# Editing a nanobody against a CsbD-like protein

The target was a CsbD-like domain-containing protein from Nitrosomonadales: MNWDHIENNWDDFKGKIKQNWTEISDQQLEMVAGKRDRFARVIQRTYHIGPSEAELQLSDWQNSQINIDGHFYARSPLLHKHF

The starting binder was a nanobody (VHH): EVQLLESGGGLVQPGGSLRLSCAASGRTSSIKIMGWFRQAPGKGREFVATIYKYGDSTYYGDSVKGRFTISRDNSKNTAYLQMNSLRAEDTAVYYCAAARGYYRLDAGPEAYNYWGQGTQVTVSS

Folding the sequences together gives this model.
């Protein structure tokens, strides 16, 4: 799943993120505001790991987010619903 | 669901070495941390060592630091514990554990979702 989709739907992903990174707080996720570079830095600081290791964790999580259409087109009558 | 199977335990003299293995099977893609705990008779589970599945950071209990080394091979879904300079106080049942989420590597046993049945390590002259 590309990060632009995650950023634009950040509130929908916060719950999944807390399940995957249990030490990250709601306040930290608000400060991240969907920005991938900020999120990578929060991971580094919270878990005391370097940039390369945080990137491995983040890429694993991002790649595990299943896009329902599998081909990057929204499958929904909700295509008209907002963005 | 994940199953963990420990192997490599046994009887060893003080100063000796053992290598434990923990093979994970089932939905292993859900695992983020693997680690080892141990339990001597009449005691709670003691933290031994942990490692992130994605990354190389490790953490060791103070009583084993410098003597034990945790490693992993993700292609085999296996974690290893190399135990050197063994002492009588290392005698315990050693349990493999795995967590579905990222915790700090010093997290206690409540952080771990999956547990093996244990392998006995006995250090005796």
């Amino acid at each position: 799943m590309n990060w632009d989709h995650i950023e634009n739907n950040w509130d929908d992903f916060k719950g999944k993120i807390k399940q995957n990174w249990t030490e990250i707080s709601d306040q930290q996720l608000e400060m991240v505001a969907g920005k991938r570079d900020r999120f990578a830095r929060v991971i580094q600081r919270t878990y005391h790991i370097g940039p390369s290791e945080a990137e491995l964790q983040l890429s694993d999580w991002q790649n595990s987010q299943i896009n329902i259409d599998g081909h990057f087109y929204a499958r929904s009558p909700l295509l008209h619903k907002h963005f | 669901e994940v199953q963990l199977l420990e192997s490599g335990g046994g009887l060893v003299q003080p100063g000796g070495s053992l290598r434990l293995s923990c093979a994970a099977s089932g939905r292993t893609s859900s695992i983020k941390i693997m680690g080892w705990f141990r339990q001597a008779p009449g005691k709670g589970r003691e933290f031994v060592a942990t490692i992130y599945k994605y990354g190389d950071s490790t953490y060791y209990g103070d009583s084993v630091k410098g003597r034990f080394t945790i490693s992993r091979d993700n292609s085999k879904n296996t974690a290893y514990l190399q135990m050197n300079s063994l002492r009588a106080e290392d005698t315990a049942v050693y349990y493999c554990a795995a967590a579905r989420g990222y915790y700090r590597l010093d997290a206690g046993p409540e952080a771990y979702n999956y547990w093996g049945q244990g392998t006995q390590v006995t250090v005796s002259s």

The site combined the target's helical residues Gln19, Asn20, Thr46, Tyr47, Glu53, Leu56, Gln57 and Asp60 with its loop residues Trp21, Thr22, Glu23, His48 and Ile49. The nanobody initially met it with Lys32 in CDR1, Tyr52, Tyr54, Asp56 and Ser57 in CDR2, and Tyr102, Tyr103 and Arg104 in CDR3. Numbering is sequential along each chain.

All structures and outcomes here were computed, not measured, and real binding may differ. Each trial edited the working design, the best nanobody so far, and was compared with it.

## 1. Tyr102→Thr and Arg104→Trp

The nanobody's Tyr102 lay against target Asn20, Trp21, Tyr47 and Gln57, while its backbone hydrogen-bonded to Asn20, Thr22 and Tyr47. Arg104 bonded to the backbone of target Thr46. The edits were predicted to destabilize the complex greatly, leaving no reliable binding geometry. Threonine probably could not cover the ring's surface, though the bulky tryptophan may also have interfered.

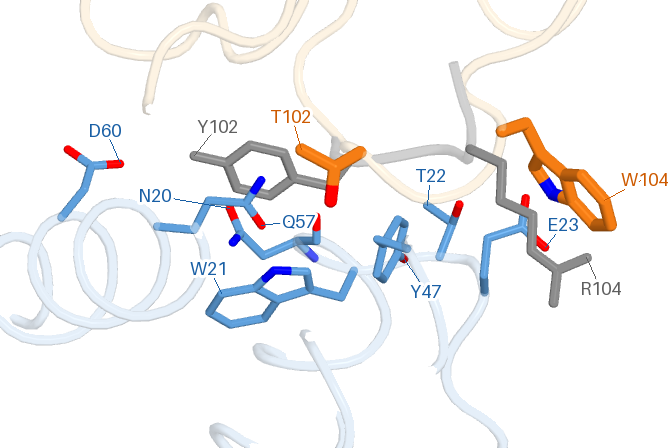
Tyr102→Thr and Arg104→Trp are overlaid on the earlier pose near target Asn20, Trp21 and Tyr47, with old side chains gray, new ones orange and target residues blue. Here and below, any dashes link polar atoms that lie close in one sampled model; some don't hold up in repeat predictions, and the text doesn't count them.

## 2. Tyr52→Lys and Tyr102→Val

Tyr52 rested on target Ile49, and Tyr102 spanned the patch around target Trp21 and Tyr47. This variant underperformed badly in silico and could not be placed with confidence. Losing both rings likely removed much nonpolar contact, and charged lysine is a poor partner for isoleucine.

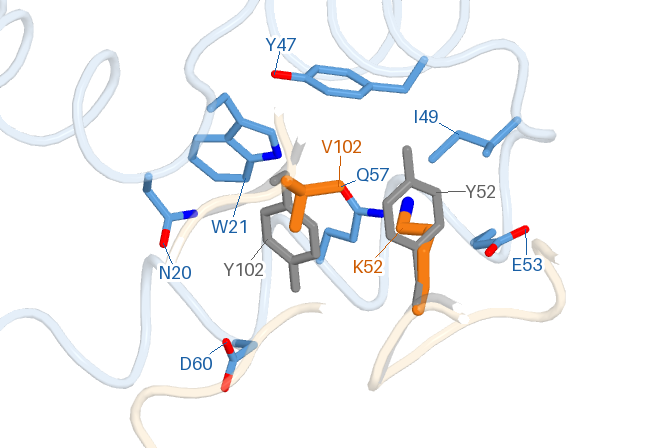
Tyr52→Lys and Tyr102→Val are overlaid on the earlier pose near target Trp21, Tyr47 and Ile49.

## 3. Ile31→Ala and Ala111→Ser

Neither Ile31 in CDR1 nor Ala111 in CDR3 touched the target consistently. The pair was predicted to destabilize the complex. The replacements made no lasting contact either, so the interface did not explain the result.

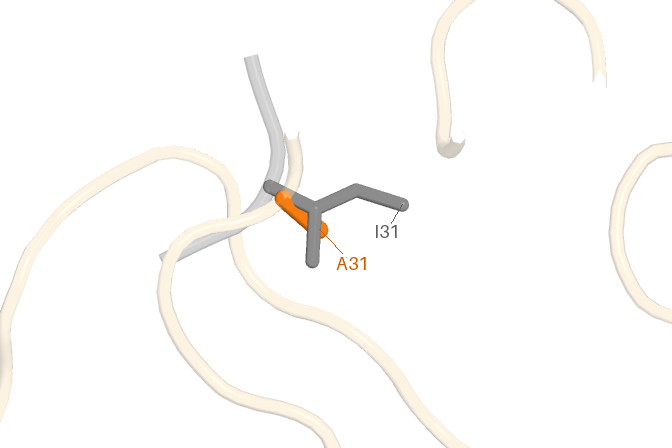
Ile31→Ala is shown with the old binder laid onto the new pose and no target residue close enough to draw.

## 4. Tyr52→His and Arg104→Tyr

Tyr52 covered target Ile49, while Arg104 donated a hydrogen bond to target Thr46's backbone. A large destabilization was predicted, and the pose became uncertain. Histidine's smaller, more polar ring may have covered less surface, or tyrosine may have lacked arginine's flexible reach.

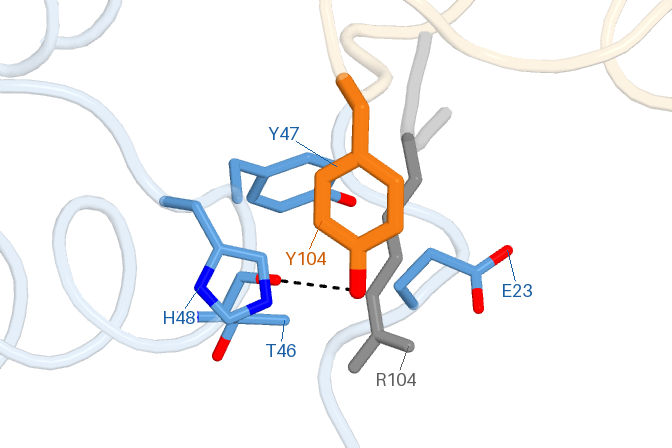
Arg104→Tyr is shown near target Glu23, Thr46, Tyr47 and His48.

## 5. Tyr52→Gly and Ser57→Glu

Tyr52 contacted target Ile49, and Ser57 bonded to target Glu53 through both side chain and backbone. In silico, the variant fell far short of the working design, with no dependable docking arrangement. Glycine removed the ring entirely, and the new glutamate would be expected to repel Glu53.

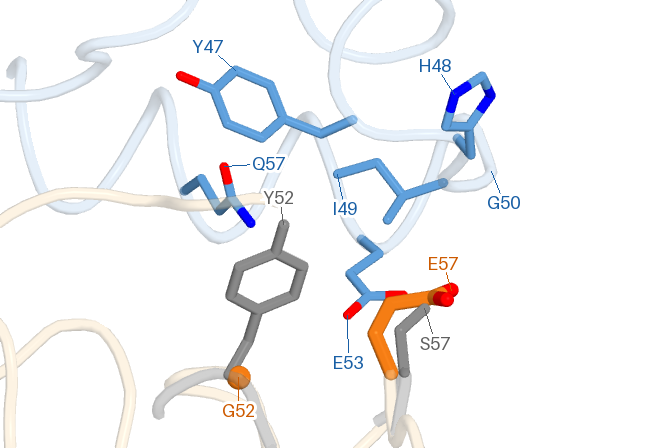
Tyr52→Gly and Ser57→Glu are overlaid on the earlier pose near target Ile49 and Glu53.

## 6. Tyr102→Leu and Tyr103→Ser

Tyr102 sat among target Asn20, Trp21, Tyr47 and Gln57, and Tyr103 leaned on target Thr22. The result underperformed in silico, and its placement was unreliable. Leucine kept nonpolar bulk but perhaps not the flat shape this patch suited; serine's small size may have contributed.

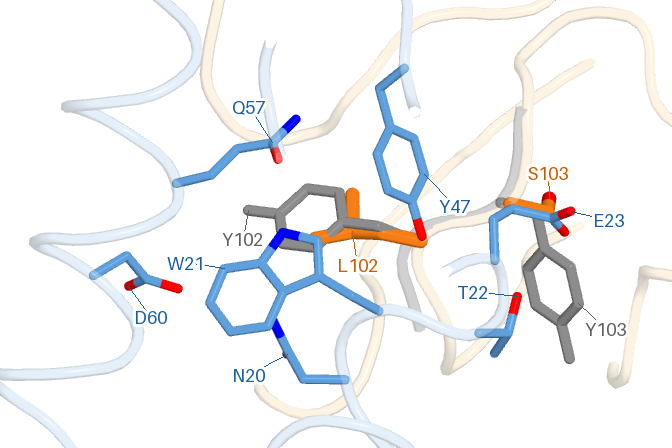
Tyr102→Leu and Tyr103→Ser are shown near target Asn20, Trp21, Thr22 and Tyr47.

## 7. Lys32→His and Tyr103→Asn

Lys32 formed a salt bridge with target Asp60, and Tyr103 lay against target Thr22. These edits were predicted to destabilize the complex, and no trustworthy pose emerged. Histidine is shorter than lysine and mostly uncharged at neutral pH, so it probably could not sustain the bridge. Asparagine's share was not separable.

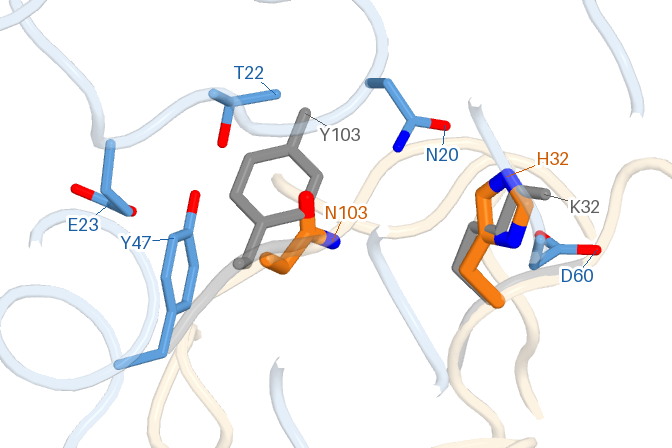
Lys32→His and Tyr103→Asn are overlaid on the earlier pose near target Thr22 and Asp60.

## 8. Tyr52→Leu and Tyr54→Arg

Tyr52 touched target Ile49. Tyr54 lay along target Leu56, Gln57 and Asp60, hydrogen-bonding to the aspartate. The working design outperformed this variant in silico. The new pose was too uncertain to interpret, but since arginine could in principle pair with Asp60, losing the Tyr52 ring was a plausible cause.

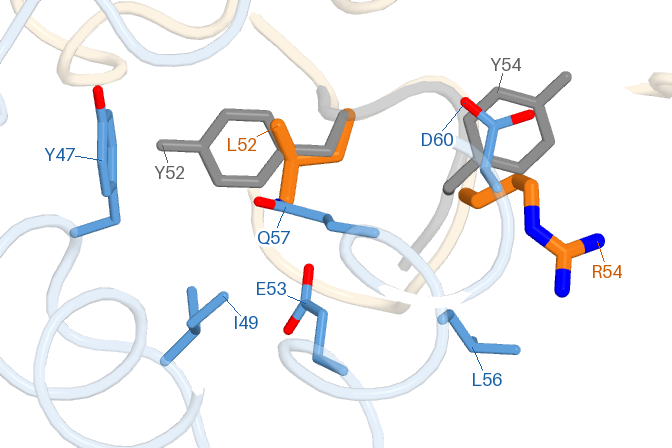
Tyr52→Leu and Tyr54→Arg are overlaid on the earlier pose near target Ile49, Leu56 and Asp60.

## 9. Tyr54→Lys and Arg104→Lys

Tyr54 covered target Leu56 and Gln57 and bonded to Asp60, while Arg104 reached target Thr46's backbone. The edits were predicted to stabilize the complex greatly, and both entered the working design.

Lys54 kept the tyrosine's neighbors and formed a salt bridge with Asp60. Lys104 settled against target Glu23 and bonded to it through its own backbone. Lysine's flexible chain and positive tip plausibly suited both acidic surroundings, though neither edit could be credited alone.

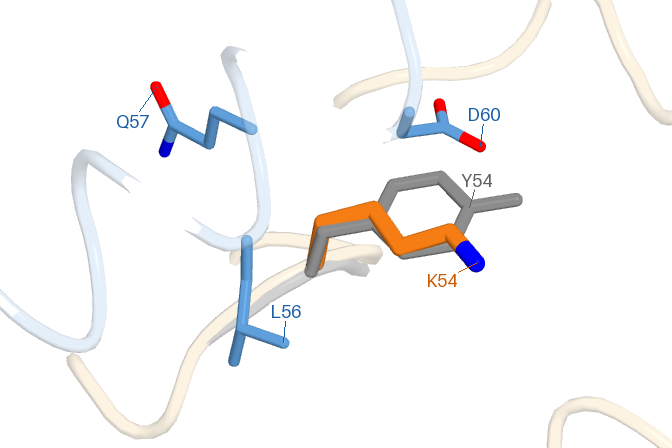
Tyr54→Lys is shown beside target Leu56, Gln57 and Asp60.

## 10. Lys54→Leu and Tyr103→Ile

Lys54 lay along target Leu56 and Gln57 and paired with Asp60; Tyr103 rested on target Thr22. This variant outperformed the working design in silico and replaced it.

Leu54 sat against Asp60, while Ile103 only grazed target Thr22, Glu23 and Tyr47. The contacts did not readily explain the gain. A positive charge at 54 was apparently dispensable, perhaps because the nanobody's Lys32 could already pair with Asp60.

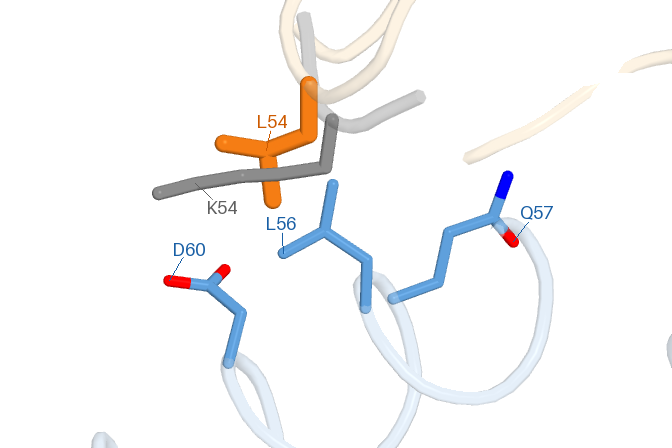
Lys54→Leu is shown beside target Leu56, Gln57 and Asp60.

## 11. Ile31→Ala and Gly55→Ser

Ile31 had no persistent target contact, and Gly55 just brushed target Glu53 and Leu56. Stabilization of the complex was predicted, and both edits were carried forward.

Ser55 hydrogen-bonded to Glu53, and the nanobody's Tyr52 now lay against that glutamate. Lys104 gained a salt bridge and recovered a backbone hydrogen bond with target Glu23. Ala31 stayed out of contact and had also appeared in the unfavorable trial 3, making serine's small hydrogen-bond donor the likelier, though unproven, contributor.

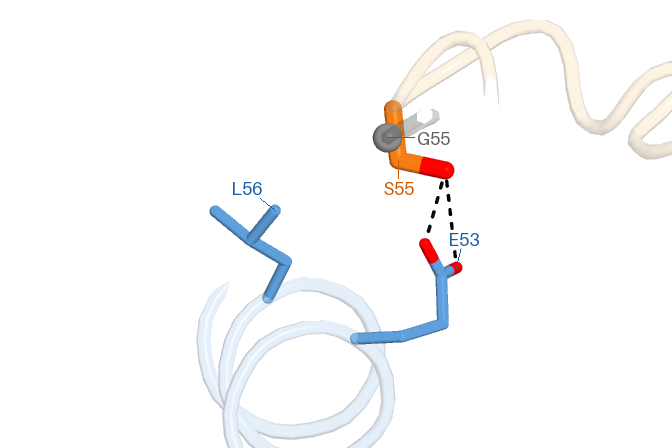
Gly55→Ser is shown beside target Glu53 and Leu56.

## 12. Ser55→Asp and Tyr102→Arg

Ser55 bonded to target Glu53, and Tyr102 occupied the patch around target Trp21 and Tyr47. The variant underperformed severely in silico, with no credible placement. Aspartate probably turned a hydrogen bond into charge repulsion, while arginine may have fitted the ring's space poorly.

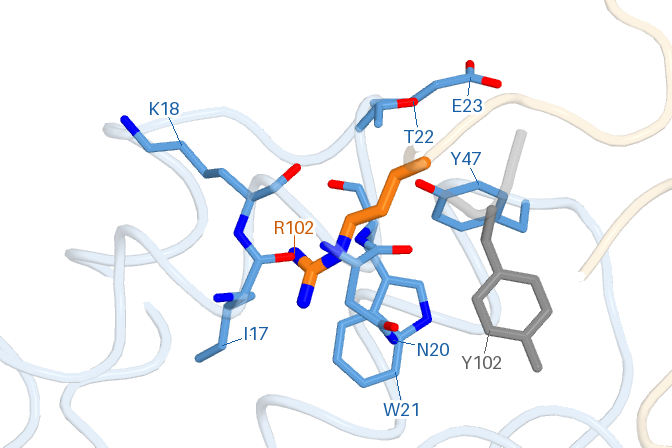
Tyr102→Arg is overlaid on the earlier pose near target Asn20, Trp21, Thr22 and Tyr47.

## 13. Leu54→Asp and Ile103→Leu

Leu54 contacted target Leu56 and Asp60; Ile103 skimmed target Thr22, Glu23 and Tyr47. The pair was predicted to destabilize the complex.

Asp54 brought its negative charge close to Asp60, a likely source of repulsion. Leu103 made only glancing contact with Thr22 and Tyr47, and the backbone bonds from the nanobody's Tyr102 to Thr22 and Lys104 to Glu23 disappeared, so either edit could have mattered.

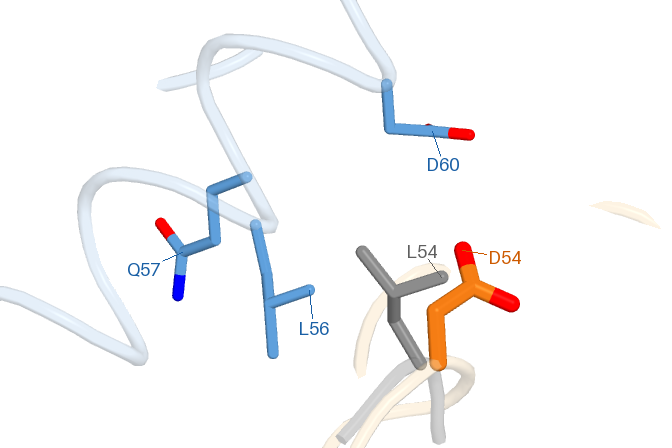
Leu54→Asp is shown beside target Leu56, Gln57 and Asp60.

## 14. Lys32→Arg and Tyr52→Leu

Lys32 paired with target Asp60, and Tyr52 lay against target Glu53. In silico, the edited nanobody underperformed by a wide margin.

The pose shifted. Arg32 kept the salt bridge and reached target Asn20, Trp61 and Ser64, while Leu52 moved onto target Leu56 and Asp60. The nanobody's Tyr102 also met Asp60, but Ser55 and Ser57 lost their side-chain bonds to Glu53. The added contacts apparently did not compensate for displacing CDR2.

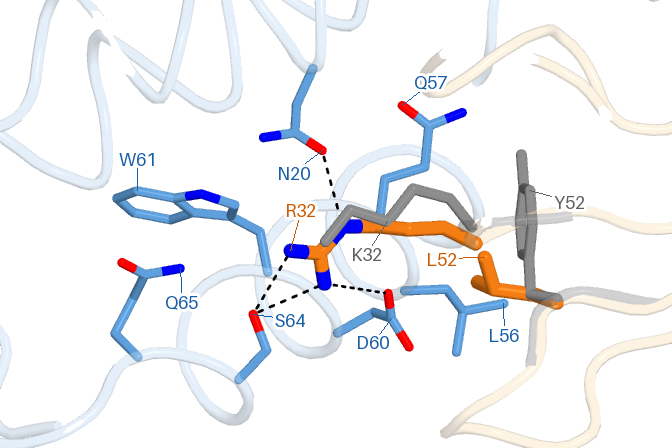
Lys32→Arg and Tyr52→Leu are shown near target Asn20, Asp60 and Trp61, with the old binder laid onto the new pose.

## 15. Tyr52→Lys and Leu54→Ile

Tyr52 rested on target Glu53, and Leu54 on target Leu56 and Asp60. These edits were predicted to destabilize the complex substantially.

Lys52 formed a salt bridge with Glu53, and Ile54 kept leucine's partners. However, the nanobody's Ser57 lost its bond to Glu53, and Lys104 lost its salt bridge and backbone bond with target Glu23. The ring at 52 may have supported the wider interface in a way a charge pair could not.

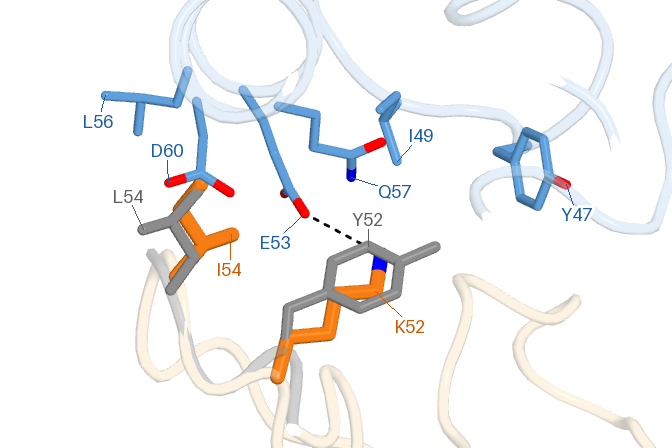
Tyr52→Lys and Leu54→Ile are shown near target Glu53, Leu56 and Asp60.

## 16. Tyr52→Leu and Ser57→Gly

Both old residues engaged target Glu53, Tyr52 by close contact and Ser57 by a hydrogen bond. The variant fared far worse in silico.

The nanobody slid, putting Leu52 on target Leu56, which Gly57 scarcely reached. Ser55 let go of Glu53 and Leu54 left Leu56. Tyr102 gained bonds to target Asp60 and Trp61 but lost its backbone bond to Thr22. The resemblance to trial 14 suggested that Tyr52 helped hold the pose.

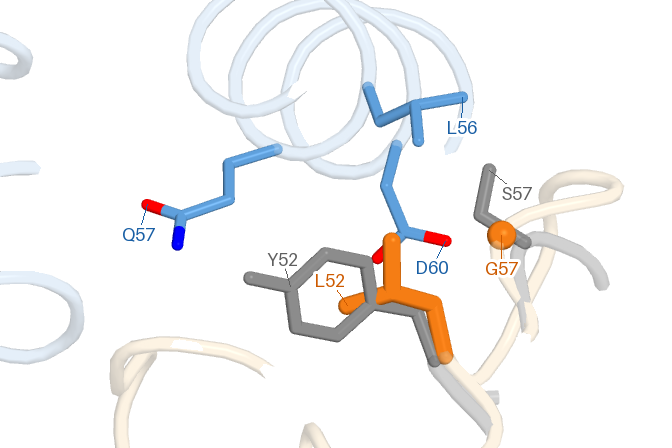
Tyr52→Leu and Ser57→Gly are shown near target Leu56, Gln57 and Asp60, with the old binder laid onto the new pose.

## 17. Leu54→Tyr and Ser57→Lys

Leu54 touched target Leu56 and Asp60, while Ser57 bonded to target Glu53. A strong destabilization of the complex was predicted.

The pose moved again. Tyr54 covered target Leu56, Gln57 and Asp60, and Lys57 lay against Glu53 without forming a salt bridge. The nanobody's Tyr102 swung toward target Asp60 and Trp61, giving up Tyr47 and its backbone bond to Thr22. Since the starting pose had accommodated Tyr54, the long lysine was the likelier disruption.

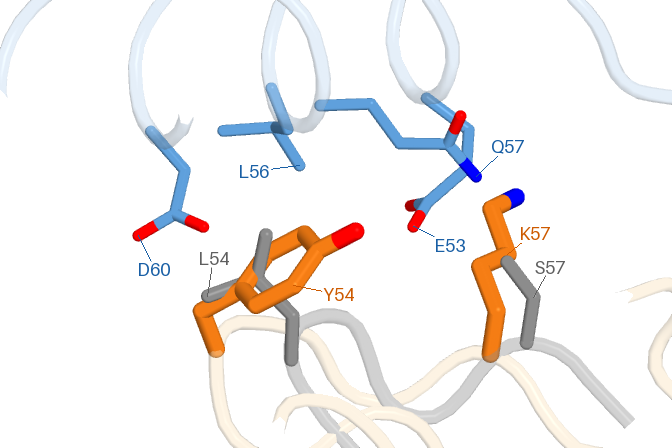
Leu54→Tyr and Ser57→Lys are shown near target Glu53, Leu56 and Asp60.

## The final design and the target's preferences

The best design overall came from trial 11: EVQLLESGGGLVQPGGSLRLSCAASGRTSSAKIMGWFRQAPGKGREFVATIYKLSDSTYYGDSVKGRFTISRDNSKNTAYLQMNSLRAEDTAVYYCAAARGYIKLDAGPEAYNYWGQGTQVTVSS

It carried Ile31→Ala, Tyr54→Leu, Gly55→Ser, Tyr103→Ile and Arg104→Lys. It far outperformed the starting nanobody in silico, and its interface was predicted with confidence.

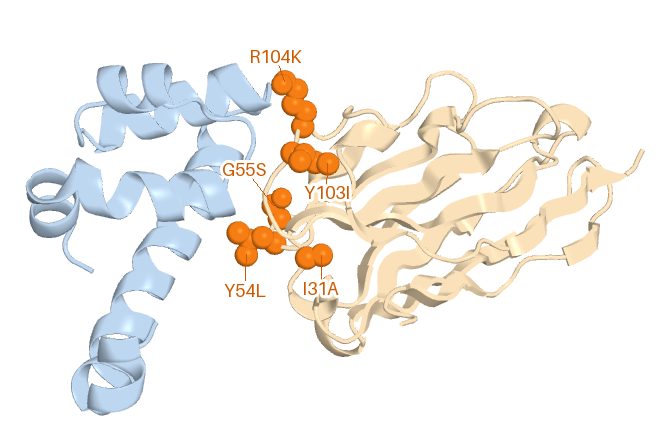
The whole final complex is shown with the target pale blue, the binder pale orange and side chains differing from the start as orange spheres.

The predictions favored a nanobody with Tyr102 against target Asn20, Trp21, Tyr47 and Gln57, its backbone bonded to the stretch from Asn20 to Thr22. Around target Glu53, they favored the Tyr52 ring and small hydroxyl donors at 55 and 57. Lysines suited the other acidic residues: Lys32 paired with target Asp60, while Lys104 paired with target Glu23, bonded to Thr46's backbone and lay along Tyr47 and His48. The nanobody's positions 54 and 103 were more adaptable, with leucine and isoleucine in the best combination.

The predictions argued against replacing Tyr52 or Tyr102, since every variant lacking either underperformed, although always alongside a second edit. They also disfavored acidic side chains at 54, 55 or 57, near the target's Glu53 and Asp60, and new contacts gained at the cost of shifting the pose.